A protein surface that mixes aromatic rings, polar groups and charges poses an awkward chemical problem. A binder has to cover the greasy parts without stranding the polar ones, which give up their water when the two proteins meet. Here that surface belongs to the single-stranded DNA-binding protein of Nocardia, and the binder is a helical miniprotein of 67 residues.

The target sequence: MQTSQVKGFIIGEVNLGFTPKGLAYCHFPVAFSQSVKNKNTDEWEKTKNVVLNATAWGDLAEFIGEKFEKFTEIELSGIVYEDTYTGNDGEERKSLKIDVRTVSGPLPKRGGGSSNGGWDV

The starting binder: QSEAMRAFIMTLDALASMDNFEEIRRDSRRDMREIAEKFGLSDEEKAELYNGYREFIERMERKFANQ

Predicted starting complex, target first:
Amino acid sequence: MQTSQVKGFIIGEVNLGFTPKGLAYCHFPVAFSQSVKNKNTDEWEKTKNVVLNATAWGDLAEFIGEKFEKFTEIELSGIVYEDTYTGNDGEERKSLKIDVRTVSGPLPKRGGGSSNGGWDV
Amino acid sequence: QSEAMRAFIMTLDALASMDNFEEIRRDSRRDMREIAEKFGLSDEEKAELYNGYREFIERMERKFANQ
Repeated sequence: MQTSQVKGFIIGEVNLGFTPKGLAYCHFPVAFSQSVKNKNTDEWEKTKNVVLNATAWGDLAEFIGEKFEKFTEIELSGIVYEDTYTGNDGEERKSLKIDVRTVSGPLPKRGGGSSNGGWDV
Repeated sequence: QSEAMRAFIMTLDALASMDNFEEIRRDSRRDMREIAEKFGLSDEEKAELYNGYREFIERMERKFANQ
């Protein structure tokens, strides 16, 4: 199965939870954009803003929930797929998801705007 | 641009693809408030954020009025 590497921006809450058996998981929406070159002007243009609904498991989920928060950049890799579900209004909707396999790059330097933004790594 | 304004622009770009104007309005206002709090914005910086929010909402309102 092919993984995708993305550098994105967390645009929603990082929701950390635990299954009844104690396995950690987290969910968060991550946005990223791509640029393409305009053939007519030879200038780069922003063309897409894609949102992936990310899920991570286990120690990785706890790490993400501890070190990352809404409105921070994150570099991650994982398996991207599309899911279809029925909304409360009965309409079918599609969701792009990523099952996170790795988090990479520099850790964010800010915590929730407070006194101690230190990362222990 | 400040990191707060950059964060706000990223969230607005993502919200602009939604298909429900009331949800866009609700979520963009919530995100504006949360960004102002997270980055500890001054009153002047909050006003700049609000102007960006207002312009975005006016643009979205026109978009959905033409559908």

Every structure here is computed, and every effect comes from comparing predicted interfaces, with nothing measured. Each variant is built on the template, meaning the best design so far. The first template is the starting binder, which the prediction cannot place on the target with confidence.

What happens with D to W at position 31 and I to Y at position 35? The pair comes out behind in the prediction. Both edits put aromatic rings on the binder's second helix, but neither design has a reliable pose, so contacts cannot explain the difference.

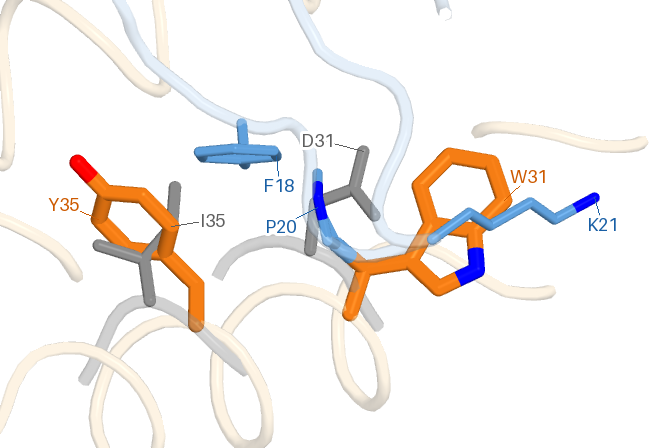
D to W at 31 and I to Y at 35 near target F18, P20 and K21, with the old binder overlaid on the new pose, old side chains in gray, new ones in orange and target residues in blue. These views use one predicted model apiece and draw its polar contacts as dashes; a bond that most other predictions lack is treated as absent in the text.

How about A to D at position 14 with F to Y at position 39? This variant is predicted to be deleterious. It adds a charge to the first helix and a hydroxyl to the second. Its placement remains uncertain, and neither edit can be singled out.

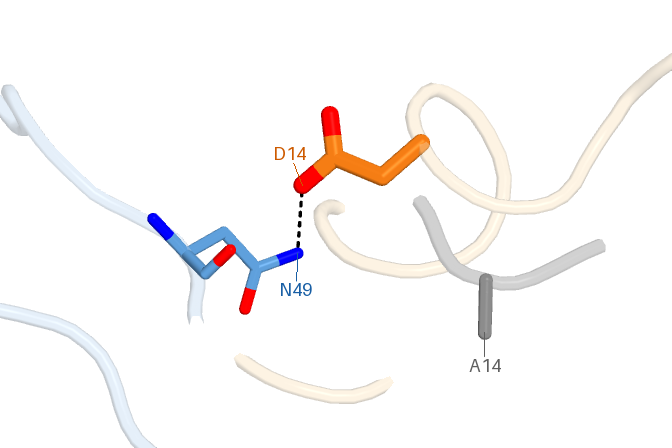
A to D at 14 near target N49, with the old binder overlaid on the new pose.

What does D to Y at position 13 do? It is predicted to stabilize the complex, and becomes the template. The binder now settles into a credible pose, with Y13 on its first helix resting against target N49. An uncharged side chain may suit this strand residue better than a carboxylate, which is costly to remove from water.

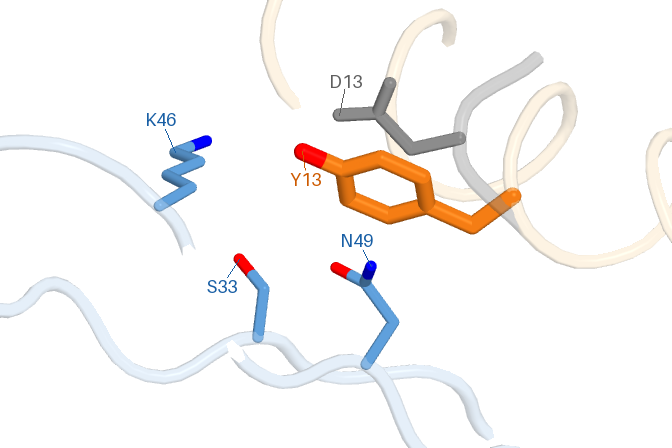
D to Y at 13, with target S33, K46 and N49.

What follows from E to F at position 34 and E to Q at position 37? The variant falls far behind in the prediction, and its pose becomes uncertain. In the template, binder E34 forms a salt bridge with target K70 and lies against target F71, while binder E37 only grazes target G113. Losing the salt bridge is the likelier cause, though the edits are not tested apart.

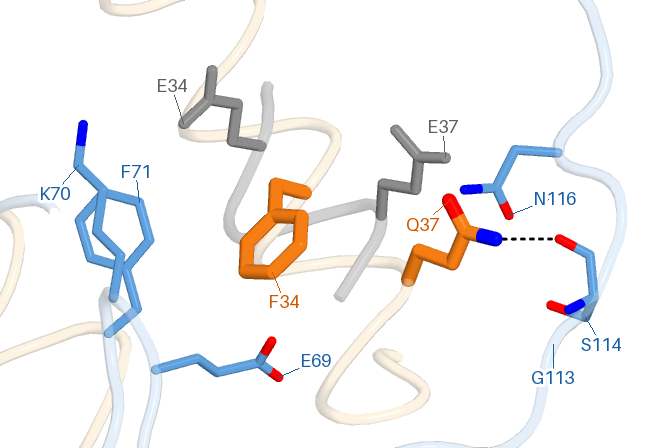
E to F at 34 and E to Q at 37, with target E69, K70, F71 and G113.

And S to M at position 17? This is predicted to destabilize the complex. Binder S17, on the first helix, has no consistent contact with the target, yet methionine there leaves the binder without a dependable pose. The contacts offer no explanation.

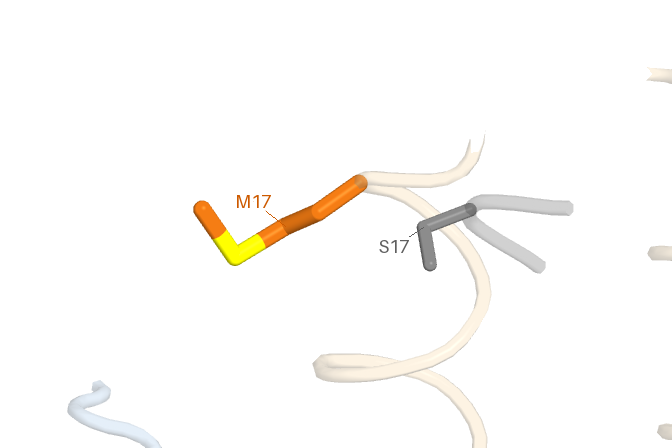
S to M at 17, with no target residue near enough to draw.

What comes of E to A at position 3 with G to A at position 40? The pair is predicted to be strongly deleterious, and no convincing pose survives. Binder E3 had leaned on target F9, and binder G40, in a loop, had brushed target G113. Alanine might offer F9 too little surface, or strain a turn that needs glycine.

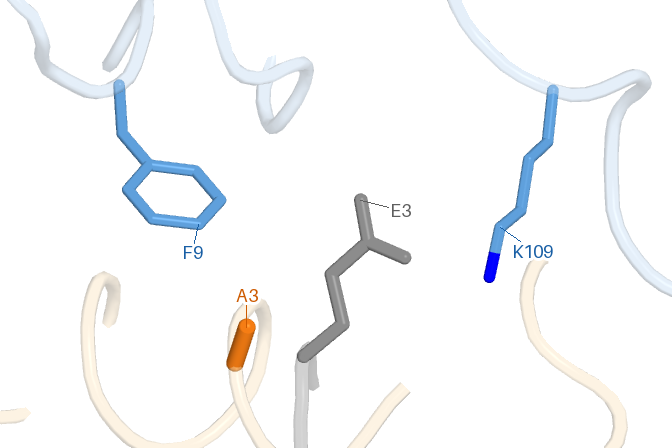
E to A at 3 near target F9 and K109, with the variant overlaid on the earlier pose.

How does E to T at position 3 fare alongside M to A at position 10? The variant comes out far ahead in the prediction, and both edits enter the template. Binder T3 still meets target F9, as E3 did. Where binder M10 reached target F9, A31, F32 and S33, A10 touches only F9. Binder R29 also loses contact with target V121, and binder M32 with W119 and V121.

Shorter side chains may let the first helix sit more comfortably over F9, but the lost contacts do not account for the gain, and neither edit can take the credit alone.

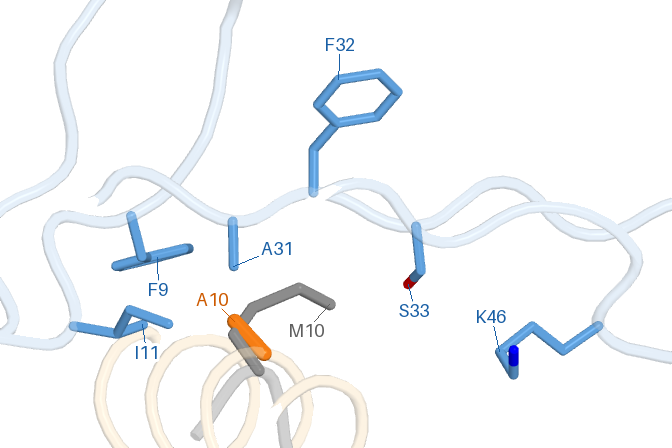
M to A at 10, with target F9, A31, F32 and S33.

What about A to M at position 14? It is predicted to destabilize the complex severely. Binder A14 sits just within reach of target I11 and V51, and with methionine the binder can no longer be placed reliably. There may be little room here, which would also fit the earlier paired variant containing D14.

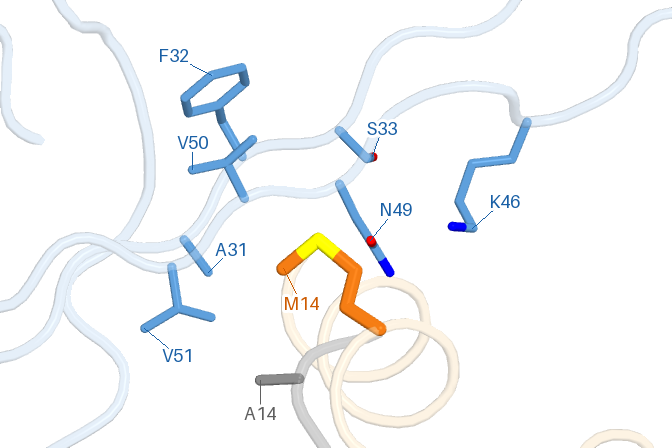
A to M at 14 near target A31, N49 and V51, with the variant overlaid on the earlier pose.

Where does D to Y at position 31 lead? It lands far behind in the prediction. Binder D31 forms a salt bridge with target K70 and packs against F71. Tyrosine keeps the F71 contact and hydrogen-bonds to the backbone of target I11, while the pose shifts and binder F39 reaches F71 too. These additions apparently cannot make up for the lost charge pair and the displacement.

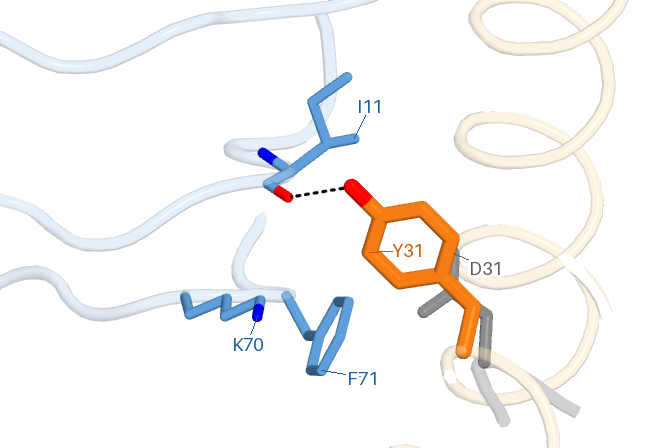
D to Y at 31, with target I11, K70 and F71.

What is the effect of Y to N at position 13? It is predicted to be beneficial, and N13 is carried forward. Like tyrosine, asparagine packs against target N49, but it also forms a hydrogen bond with it. Two amides can pair as donor and acceptor, so this position seems to favor a neutral side chain, especially one that matches its polar partner.

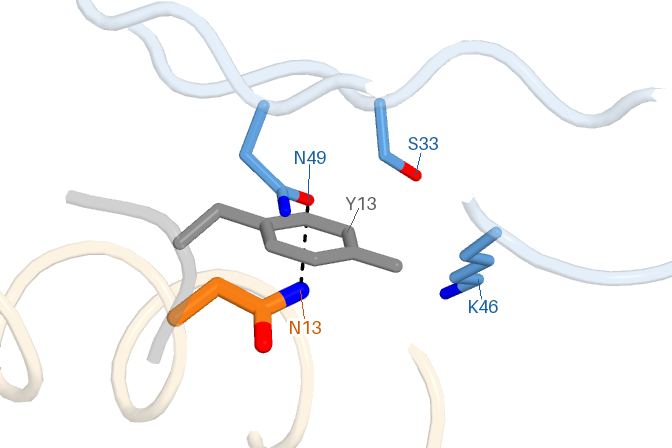
Y to N at 13, with target S33, K46 and N49.

How does the complex respond to I to T at position 35? The edit is predicted to be highly deleterious. Binder I35 packs against target F71, which the smaller, more polar threonine hardly reaches. The hydrogen bond from binder K38 to target T72 disappears as well, suggesting that the hydrophobic contact helps position its neighbors.

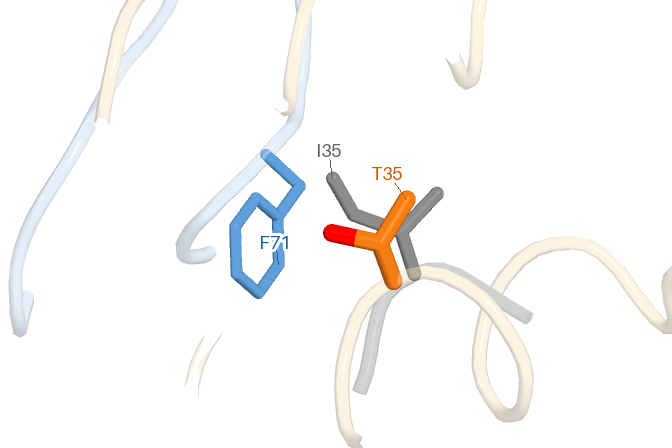
I to T at 35, with target F71.

What happens with R to F at position 33? The variant comes out well behind in the prediction. Binder R33 only skims target W119 and V121, and phenylalanine makes no lasting contact with either. So small a loss hardly explains so large an effect; perhaps arginine matters to the binder's own helix.

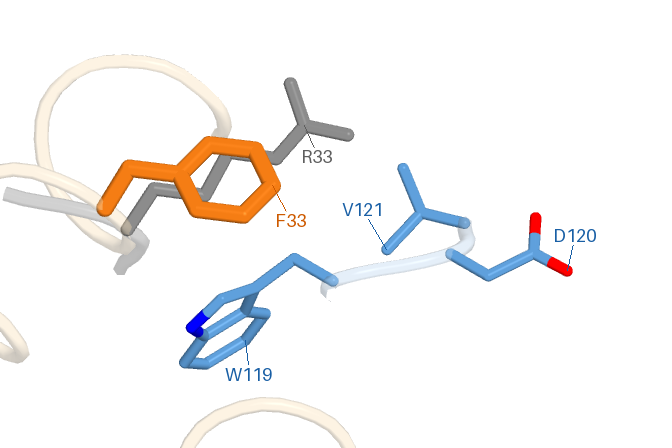
R to F at 33, with target W119, D120 and V121.

How about R to W at position 6? This is predicted to destabilize the complex greatly, leaving no trustworthy pose. Binder R6 does two jobs, lying against target F9 and forming a salt bridge with target E73. Tryptophan could in principle cover the ring, but it has no positive charge for the glutamate.

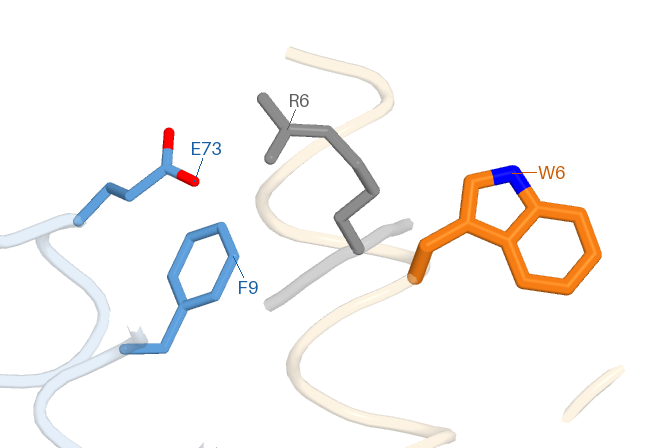
R to W at 6 near target F9 and E73, with the variant overlaid on the earlier pose.

What does A to E at position 10 change? It is predicted to be neutral, so the template keeps A10. Glutamate retains the contact with target F9, extends to A31, F32 and S33, and hydrogen-bonds to the backbone of F32 and S33 and to the S33 side chain. Meanwhile, binder N13 loses its hydrogen bond to target N49. Gains and losses may simply cancel, and a longer side chain is evidently tolerable here.

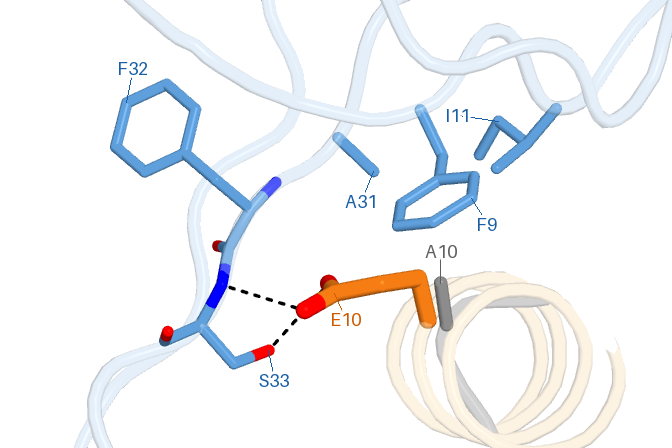
A to E at 10, with target F9, A31, F32 and S33.

And M to A at position 32? The variant drops far behind in the prediction. In the current template, binder M32 is again nestled against target W119 and V121, and alanine holds neither. The pose shifts, separating binder E34 from target F71 and breaking the hydrogen bond between binder K38 and target T72. Methionine's long, nonpolar side chain probably anchors the second helix to the target's tail.

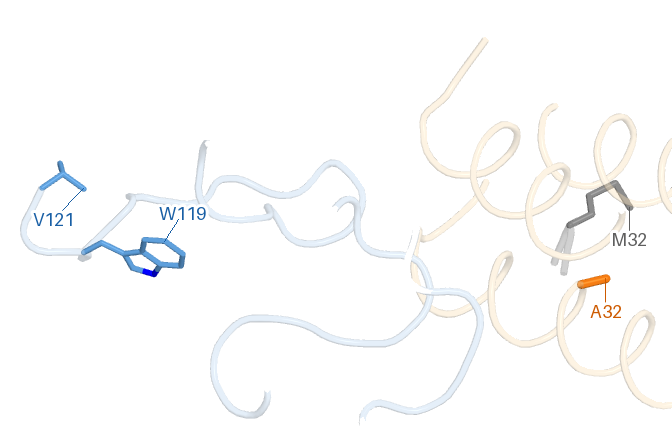
M to A at 32, with target W119 and V121.

What follows from I to A at position 35? It is predicted to destabilize the complex sharply. Binder I35 had covered target F71, and with only a methyl group there the pose becomes uncertain. Together with the threonine result, this suggests that the ring needs a substantial hydrophobic partner.

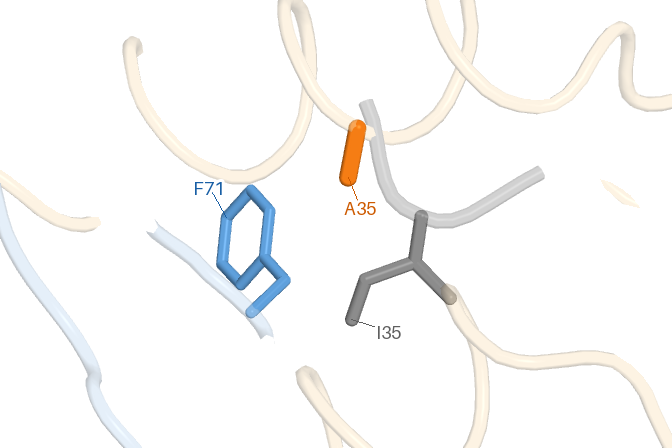
I to A at 35, with target F71.

What comes of D to M at position 31 with R to W at position 33? The pair is predicted to be strongly deleterious, with no reliable placement. It removes the salt bridge from binder D31 to target K70 and replaces binder R33, which lightly touched target W119 and V121. Both positions fared poorly when edited singly, so either could be responsible.

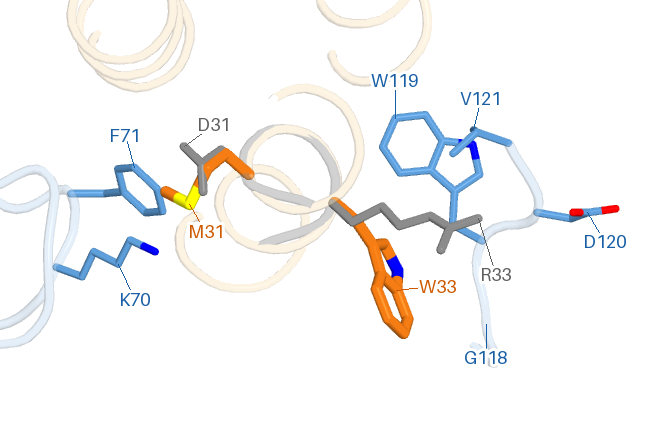
D to M at 31 and R to W at 33 near target K70, F71, W119 and V121, with the variant overlaid on the earlier pose.

The best design overall carries E to T at position 3, M to A at position 10 and D to N at position 13. It comes out far ahead of the start in the prediction, with a confidently modelled interface.

Its sequence: QSTAMRAFIATLNALASMDNFEEIRRDSRRDMREIAEKFGLSDEEKAELYNGYREFIERMERKFANQ

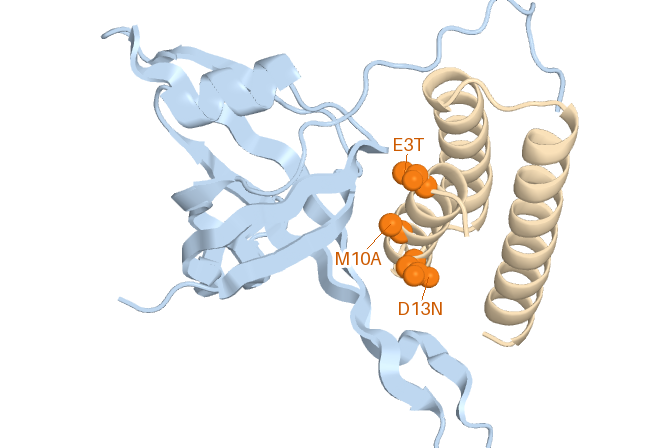
The final complex, with the target in pale blue, the binder in pale orange and side chains that differ from the start as orange spheres.

So what does this target want? The predictions favor a binder that covers three aromatic residues and pairs the polar groups nearby. On the first helix, T3, R6, A7 and A10 gather around target F9, and T11 meets target I11 and F71. Position 6 favors a positive side chain for target E73, position 13 a neutral amide for target N49, and position 14 something small. Position 10 accepts alanine or glutamate.

On the second helix, the predictions favor acids at 31 and 34 for target K70, and sizeable aliphatic side chains at 35 for target F71 and at 32 for target W119 and V121. Binder K38, never edited, adds a salt bridge to target E69 and a hydrogen bond to T72. The edits to avoid are those that shrink I35 or M32, enlarge A14, replace R33 with a ring, or trade a salt bridge for hydrophobic bulk. Extra contacts alone are a poor guide to which design is predicted to bind better.